# Reshaping a minibinder for a bacterial GIY-YIG protein

The target is a bacterial GIY-YIG domain-containing protein: MRCFLYILKSLKDQEYYIGIAEDVEKRLKQHNAGKTFSTRSRRPFLLIYEEEHPTREAARKREMFLKSYAGVKEKRKIVNRIKNIGL

The starting design is a 73-residue minibinder: MSEKERMIIEMLRRAGINVREIRRVGRDTYDVTAADGKSYRVEALDYPREEVEGAGAEDPLFNLAIRLIPKPQ

Computed backbone of the complex, before any changes:
Amino acid sequence: MRCFLYILKSLKDQEYYIGIAEDVEKRLKQHNAGKTFSTRSRRPFLLIYEEEHPTREAARKREMFLKSYAGVKEKRKIVNRIKNIGL
Amino acid sequence: MSEKERMIIEMLRRAGINVREIRRVGRDTYDVTAADGKSYRVEALDYPREEVEGAGAEDPLFNLAIRLIPKPQ
Repeated sequence: MRCFLYILKSLKDQEYYIGIAEDVEKRLKQHNAGKTFSTRSRRPFLLIYEEEHPTREAARKREMFLKSYAGVKEKRKIVNRIKNIGL
Repeated sequence: MSEKERMIIEMLRRAGINVREIRRVGRDTYDVTAADGKSYRVEALDYPREEVEGAGAEDPLFNLAIRLIPKPQ
């Protein structure tokens, strides 16, 4: 089943949040509604990036990589691309 | 200009995007052109205010879920 890696921008602190979901629209609504404890204080969020993966396992591997020190350059590359479109 | 369009513009402003033009192209879909000429397709989904929990309930932007899809210039 397809799964997406997504990046949110917090409009409260201007920082990013990386997650995975099979239904990104539903997940974005949950974050902004305050139903996710870890992001509740950083609302509201804007969905600025998503990439599709063939499985949840593939998306989780990508997420773990981007959150790790080994993935810092790739994360910065994605964020710079986002900033080049004005985000 | 509708209230939903004003809310989209304000959310984009907080994200650092100064909107020059916004045009509705579907039920929840808008085409946005920024002051710097960049174009975006925006999907903006709203939901009942009573579903929003906590201190953010008074901010109308919490009722809005926005997805940006960059468009080629």

The binder's fourth strand pairs with the target's backbone at L47. Around that seam, the target offers hydrophobic side chains (L11, P44, L46, I85, L87) and charged ones (E25, K29, R43, E50).

All structures and binding changes here come from computational prediction, not experiment. Each mutant is built on and compared with the incumbent, the best design so far.

## I17L and Y47W

Do I17L and Y47W leave predicted binding better or worse?

Result: Neither; it looks about equal, so the starting design stays. Tryptophan reaches target N32 but loses tyrosine's hydrogen bond to the target's A33 backbone, while leucine only grazes target G86 and L87. Gains and losses may cancel.

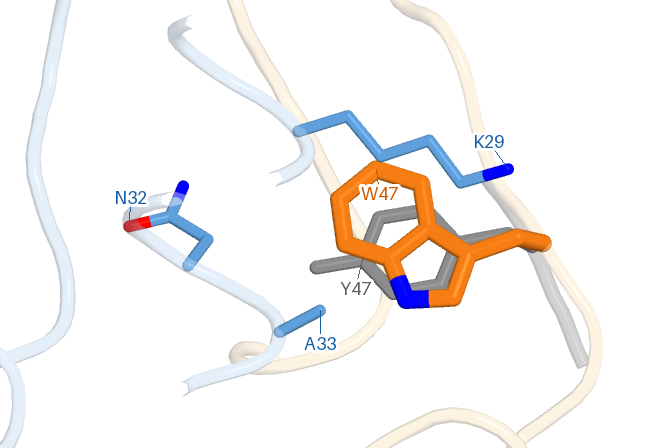
Y47W, with the old side chain gray, the new one orange, and target K29, N32 and A33 blue. Only one of the repeated predictions is pictured each time, with dashes for its possible hydrogen bonds; the description keeps to bonds found in a majority of the models.

## A65Y and L68Y

Is the A65Y/L68Y mutant predicted to bind better than the incumbent?

Result: No, it is a poorer predicted binder. Both sites lie on the pairing strand, where alanine meets target L28 and leucine meets target L46 and L87. Tyrosines may crowd this seam, though the mutant cannot be placed reliably.

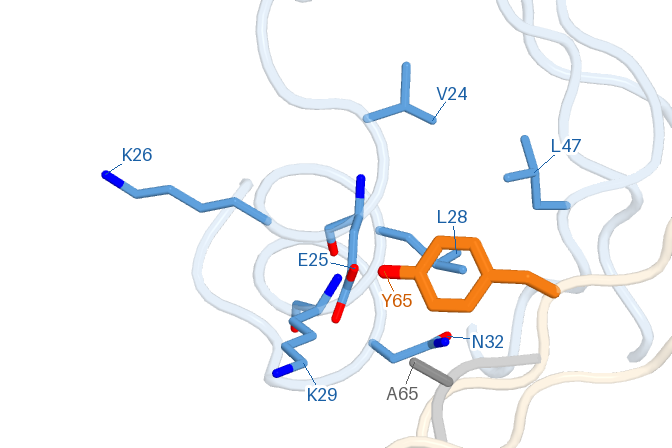
A65Y overlaid on the earlier pose, near target E25, L28, K29 and L47.

## R14F and Y47S

Claim: R14F with Y47S improves predicted binding. Agree or disagree?

Result: Disagree; the prediction is far worse. The substitutions remove a helix arginine lying against target L11 and a loop tyrosine covering target K29 and A33. Either loss could matter, and the new contacts are uncertain.

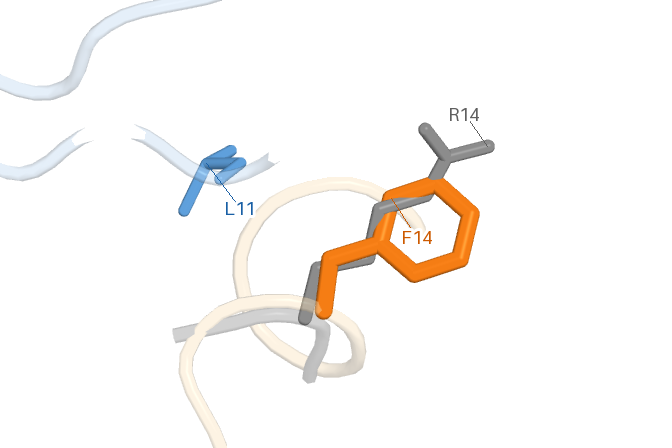
R14F beside target L11.

## G54A and L68N

Do G54A and L68N help or hurt modelled binding?

Result: They hurt it badly, leaving no dependable pose. The loop glycine only skirts target R40 and R43, whereas the strand leucine rests against target L46 and L87. Polar asparagine plausibly suits that greasy patch poorly, but alanine might also strain the loop.

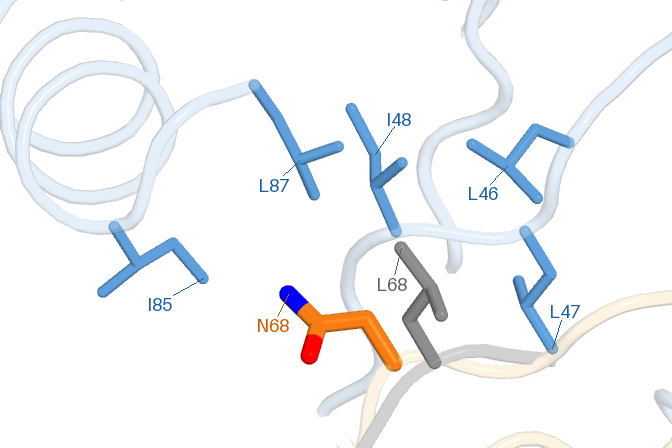
L68N overlaid on the earlier pose, near target L46, L47, I48 and L87.

## D36S

Is the D36S mutant expected to outperform the incumbent?

Result: Yes, it is the better predicted binder and takes over. Neither residue holds a steady target contact from this loop. Elsewhere, binder R67 gains a salt bridge to target E25 and binder L68 leaves target L46, but the link to serine is unclear.

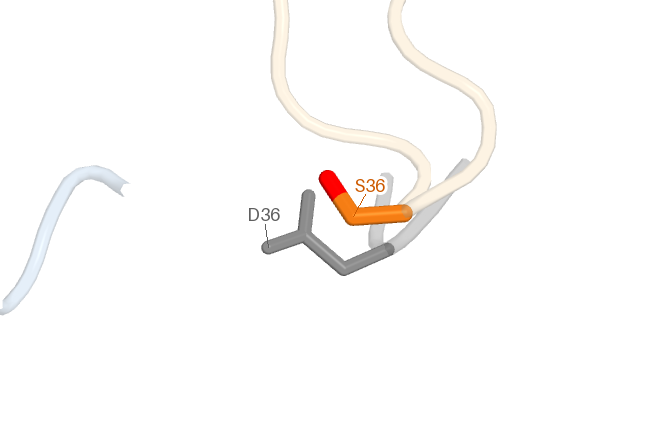
D36S, with no target residue close enough to draw.

## I66L

Claim: I66L strengthens predicted binding. Agree or disagree?

Result: Agree, by a large margin, and it is carried forward. Both residues lean on target L46 and pair with the target's L47 backbone, so the contacts do not explain the gain. Leucine branches farther from the backbone and may simply fit more comfortably.

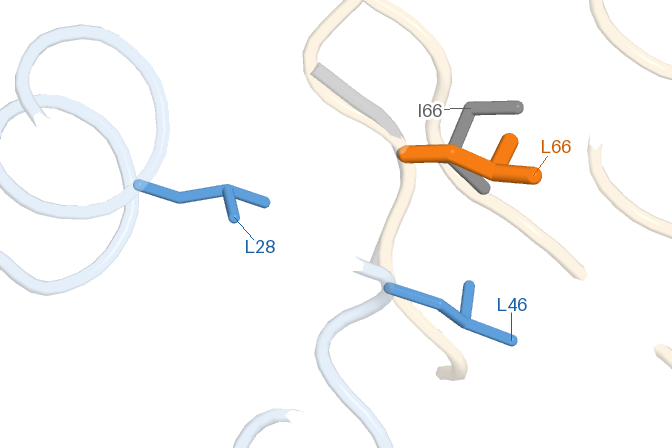
I66L beside target L28 and L46.

## A15E and Y47E

Is computed binding better or worse with A15E and Y47E?

Result: Far worse, and the pose is uncertain. The helix alanine sits near target K9, L11, L46 and L87, while tyrosine covers target K29 and A33. Despite the nearby lysines, partly burying either glutamate may be costly.

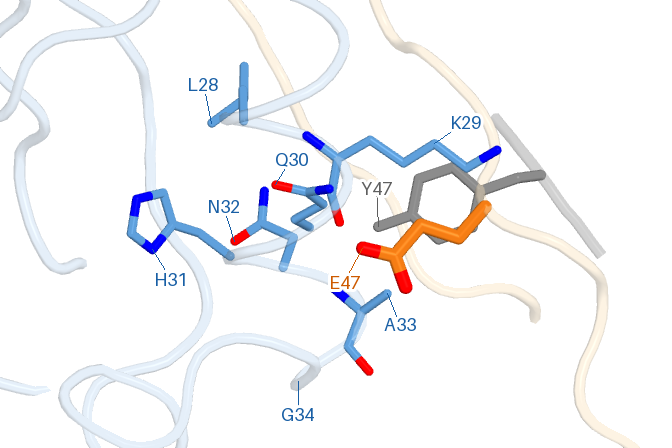
Y47E overlaid on the earlier pose, near target K29, N32 and A33.

## E43I

Does E43I make a better predicted binder?

Result: No, a much poorer one. This third-strand glutamate sits near target E25, so removing the like charge looks attractive. Yet isoleucine hardly reaches that residue, and binder Y40 and L61 lose their packing against target I85 and P44, respectively. Those losses may outweigh any relief.

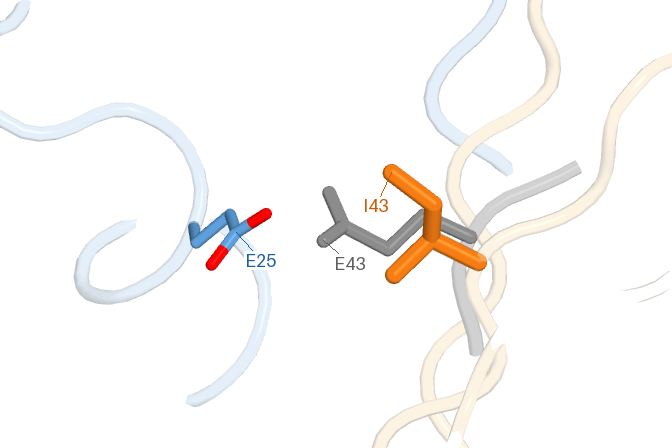
E43I beside target E25.

## G56E

Claim: the G56E mutant is the better predicted binder. Agree or disagree?

Result: Disagree; it fares far worse. Where the loop glycine has no lasting contact, glutamate forms a salt bridge with target R43. The cost may lie elsewhere: binder Y40 loses its hydrogen bond to target I85, and binder E51 its salt bridge to target K29.

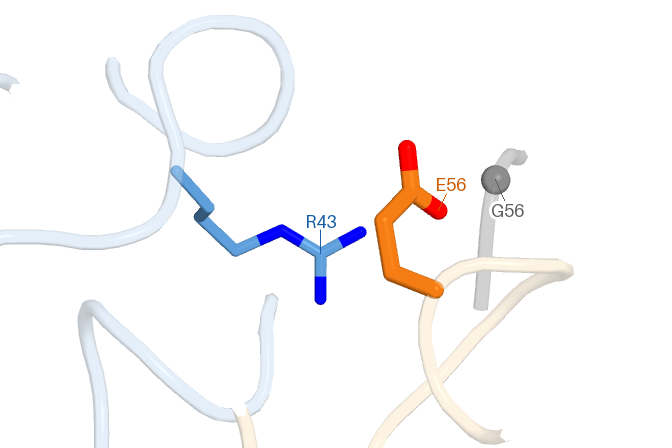
G56E beside target R43.

## M11T and I17Q

Do M11T and I17Q raise or lower predicted affinity?

Result: They lower it sharply. On the binder's helix, short threonine gives up most of methionine's contact with target L11. Glutamine keeps isoleucine's contact with target L87 and adds hydrogen bonds to the target backbone at I85 and G86. Lost hydrophobic surface at either site could be responsible.

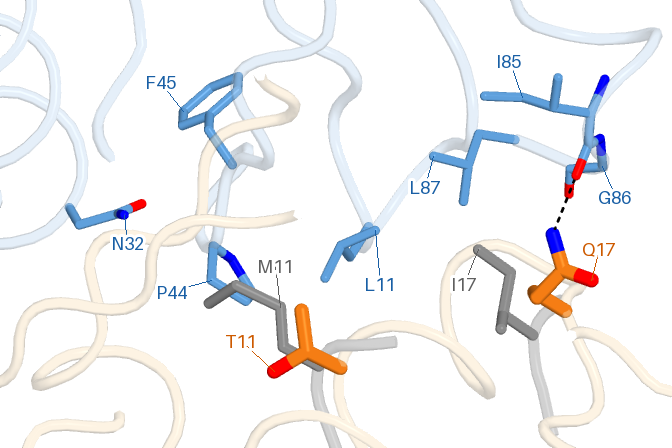
I17Q and M11T with target L11, I85, G86 and L87.

## Y40L and Y47I

Is the Y40L/Y47I mutant predicted to beat the incumbent?

Result: Yes, and both substitutions stay. Leucine largely lets go of target I85, while isoleucine keeps target K29 and trades A33 for N32. New contacts elsewhere may contribute, including binder L68 against target I48 and a salt bridge from binder E53 to target R40.

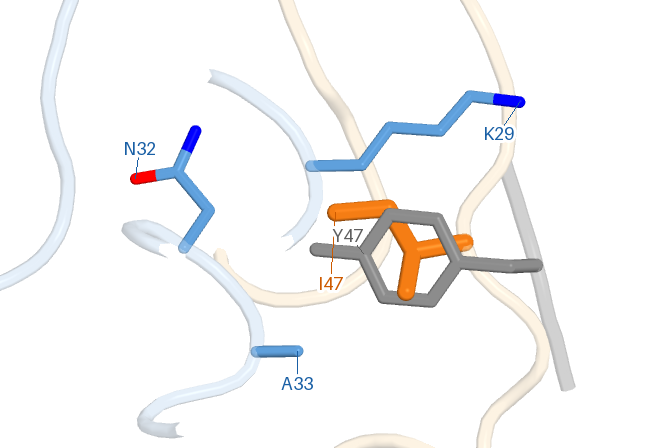
Y47I with target K29, N32 and A33.

## E21S and A55P

Claim: E21S with A55P improves modelled binding. Agree or disagree?

Result: Disagree; it is about equal, and neither is kept. Binder position 21 has no steady target contact either way. Proline brings a backbone hydrogen bond from the loop to target R43, without evident benefit.

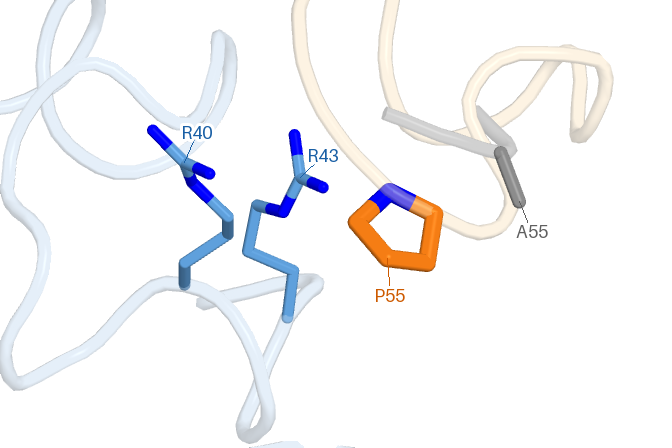
A55P near target R40 and R43.

## E53Y

Does E53Y leave predicted binding stronger or weaker?

Result: Neither, so glutamate stays. Tyrosine gives up salt bridges to target K35 and R40 and adds contact with target G34. The loop's backbone hydrogen bonds to target A33 and R43 survive, and may matter more than the charge.

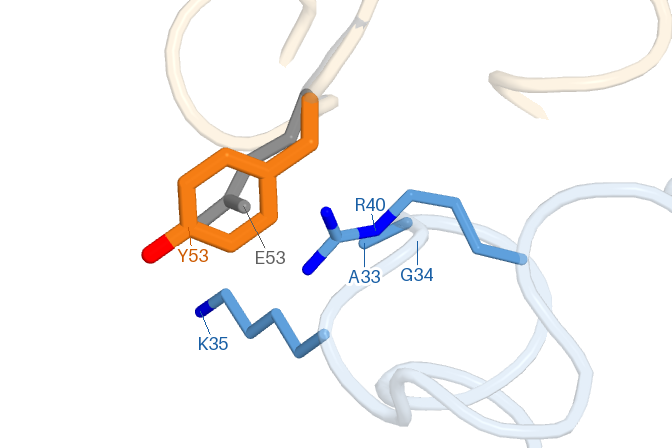
E53Y with target A33, G34, K35 and R40.

## G56E and F62Y

Is the G56E/F62Y mutant a better predicted binder?

Result: Yes, and it becomes the incumbent. Glutamate again bridges to target R43. Tyrosine retains phenylalanine's packing against target R43 and P44, adding a hydrogen bond to that arginine's backbone. G56E alone fares badly in an earlier background, but binder positions 40 and 47 have since changed, so F62Y cannot take sole credit.

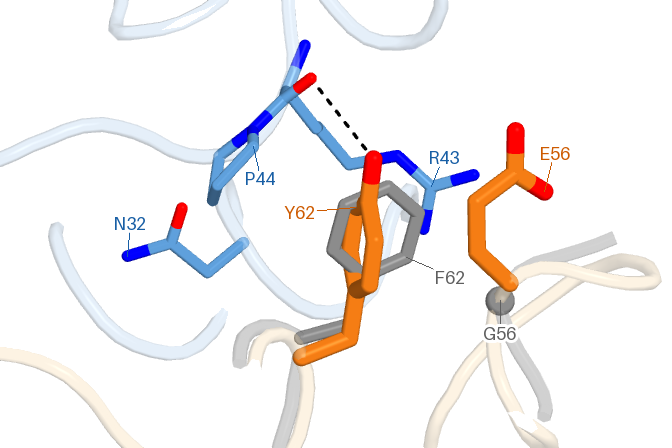
F62Y and G56E with target N32, R43 and P44.

## G16L and R67K

Claim: G16L with R67K raises predicted affinity. Agree or disagree?

Result: Disagree; it is about level, and the incumbent stays. Lysine reproduces arginine's salt bridges to target E25 and E50, suggesting that either positive side chain serves. The loop leucine merely brushes target Q14 and G86.

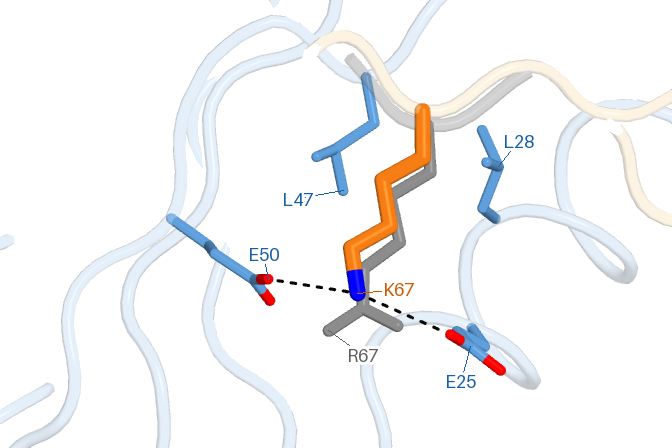
R67K with target E25, L28, L47 and E50.

## A15W

Is modelled binding better or worse with A15W?

Result: Worse. Tryptophan reaches target K9, L46, I48 and I82, but alanine's backbone hydrogen bond to target K9 disappears. Binder A34 and S36 also lose touch with target I85 and L87, suggesting that the bulky ring displaces other contacts.

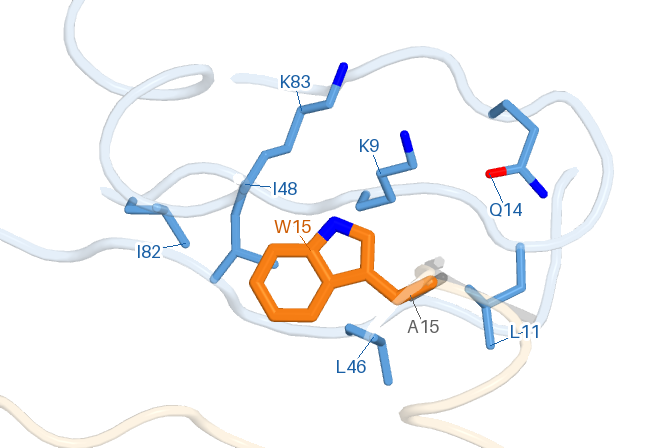
A15W among target K9, L46, I48 and I82.

## A15T and E56W

Should we expect the A15T/E56W mutant to bind better?

Result: No, it is predicted to bind far worse. Threonine meets target L46 but loses the backbone hydrogen bond to target K9, and tryptophan forfeits the salt bridge to target R43. Their effects cannot be separated.

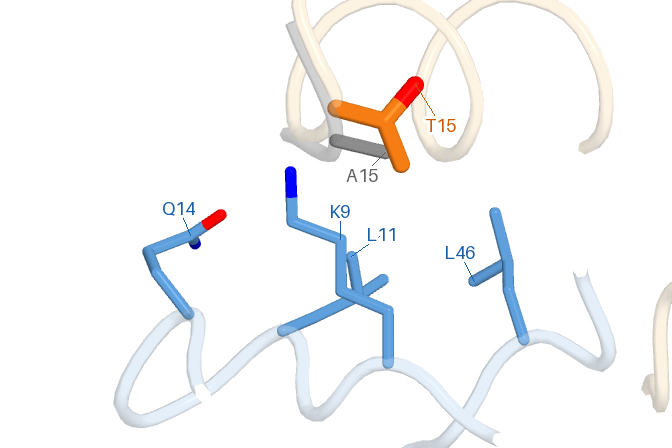
A15T with target K9, L11, Q14 and L46.

## K38R and I47D

Claim: K38R with I47D makes a better predicted binder. Agree or disagree?

Result: Disagree; it comes out worse. Arginine preserves lysine's contacts with target N84 and I85. Aspartate forms a salt bridge with target K29 but loses isoleucine's contact with target N32, perhaps a poor trade given the cost of stripping water from a charge.

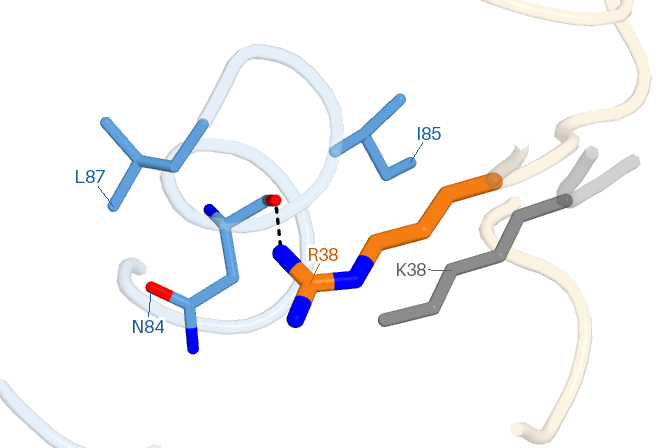
K38R with target N84, I85 and L87.

## What this target wants

The best design carries D36S, Y40L, Y47I, G56E, F62Y and I66L, and is predicted to bind far better than the start: MSEKERMIIEMLRRAGINVREIRRVGRDTYDVTAASGKSLRVEALDIPREEVEGAEAEDPLYNLALRLIPKPQ

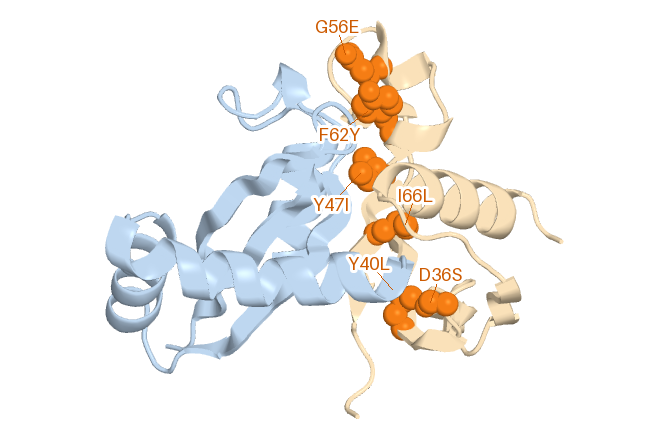
The final complex, with the target pale blue, the binder pale orange and the changed side chains as orange spheres.

The predictions favor a binder strand paired with target L47, carrying small A65, leucines at 66 and 68, and a positive residue at 67 facing target E25 and E50. I66L and D36S are the only gains traced to single substitutions.

Around the binder's helix, they favor hydrophobic M11 and I17, the long side chain of R14, and alanine at 15. In its loops, they favor a hydrophobic residue at 47, backbone hydrogen bonds from 53, and E56 with Y62 around target R43. Much of this evidence comes from paired substitutions, so it is tentative.

They disfavor larger residues at binder position 15, paired tyrosines at 65 and 68, and isoleucine in place of binder E43. An added salt bridge is not enough by itself: its predicted value appears to depend on what the rest of the interface keeps.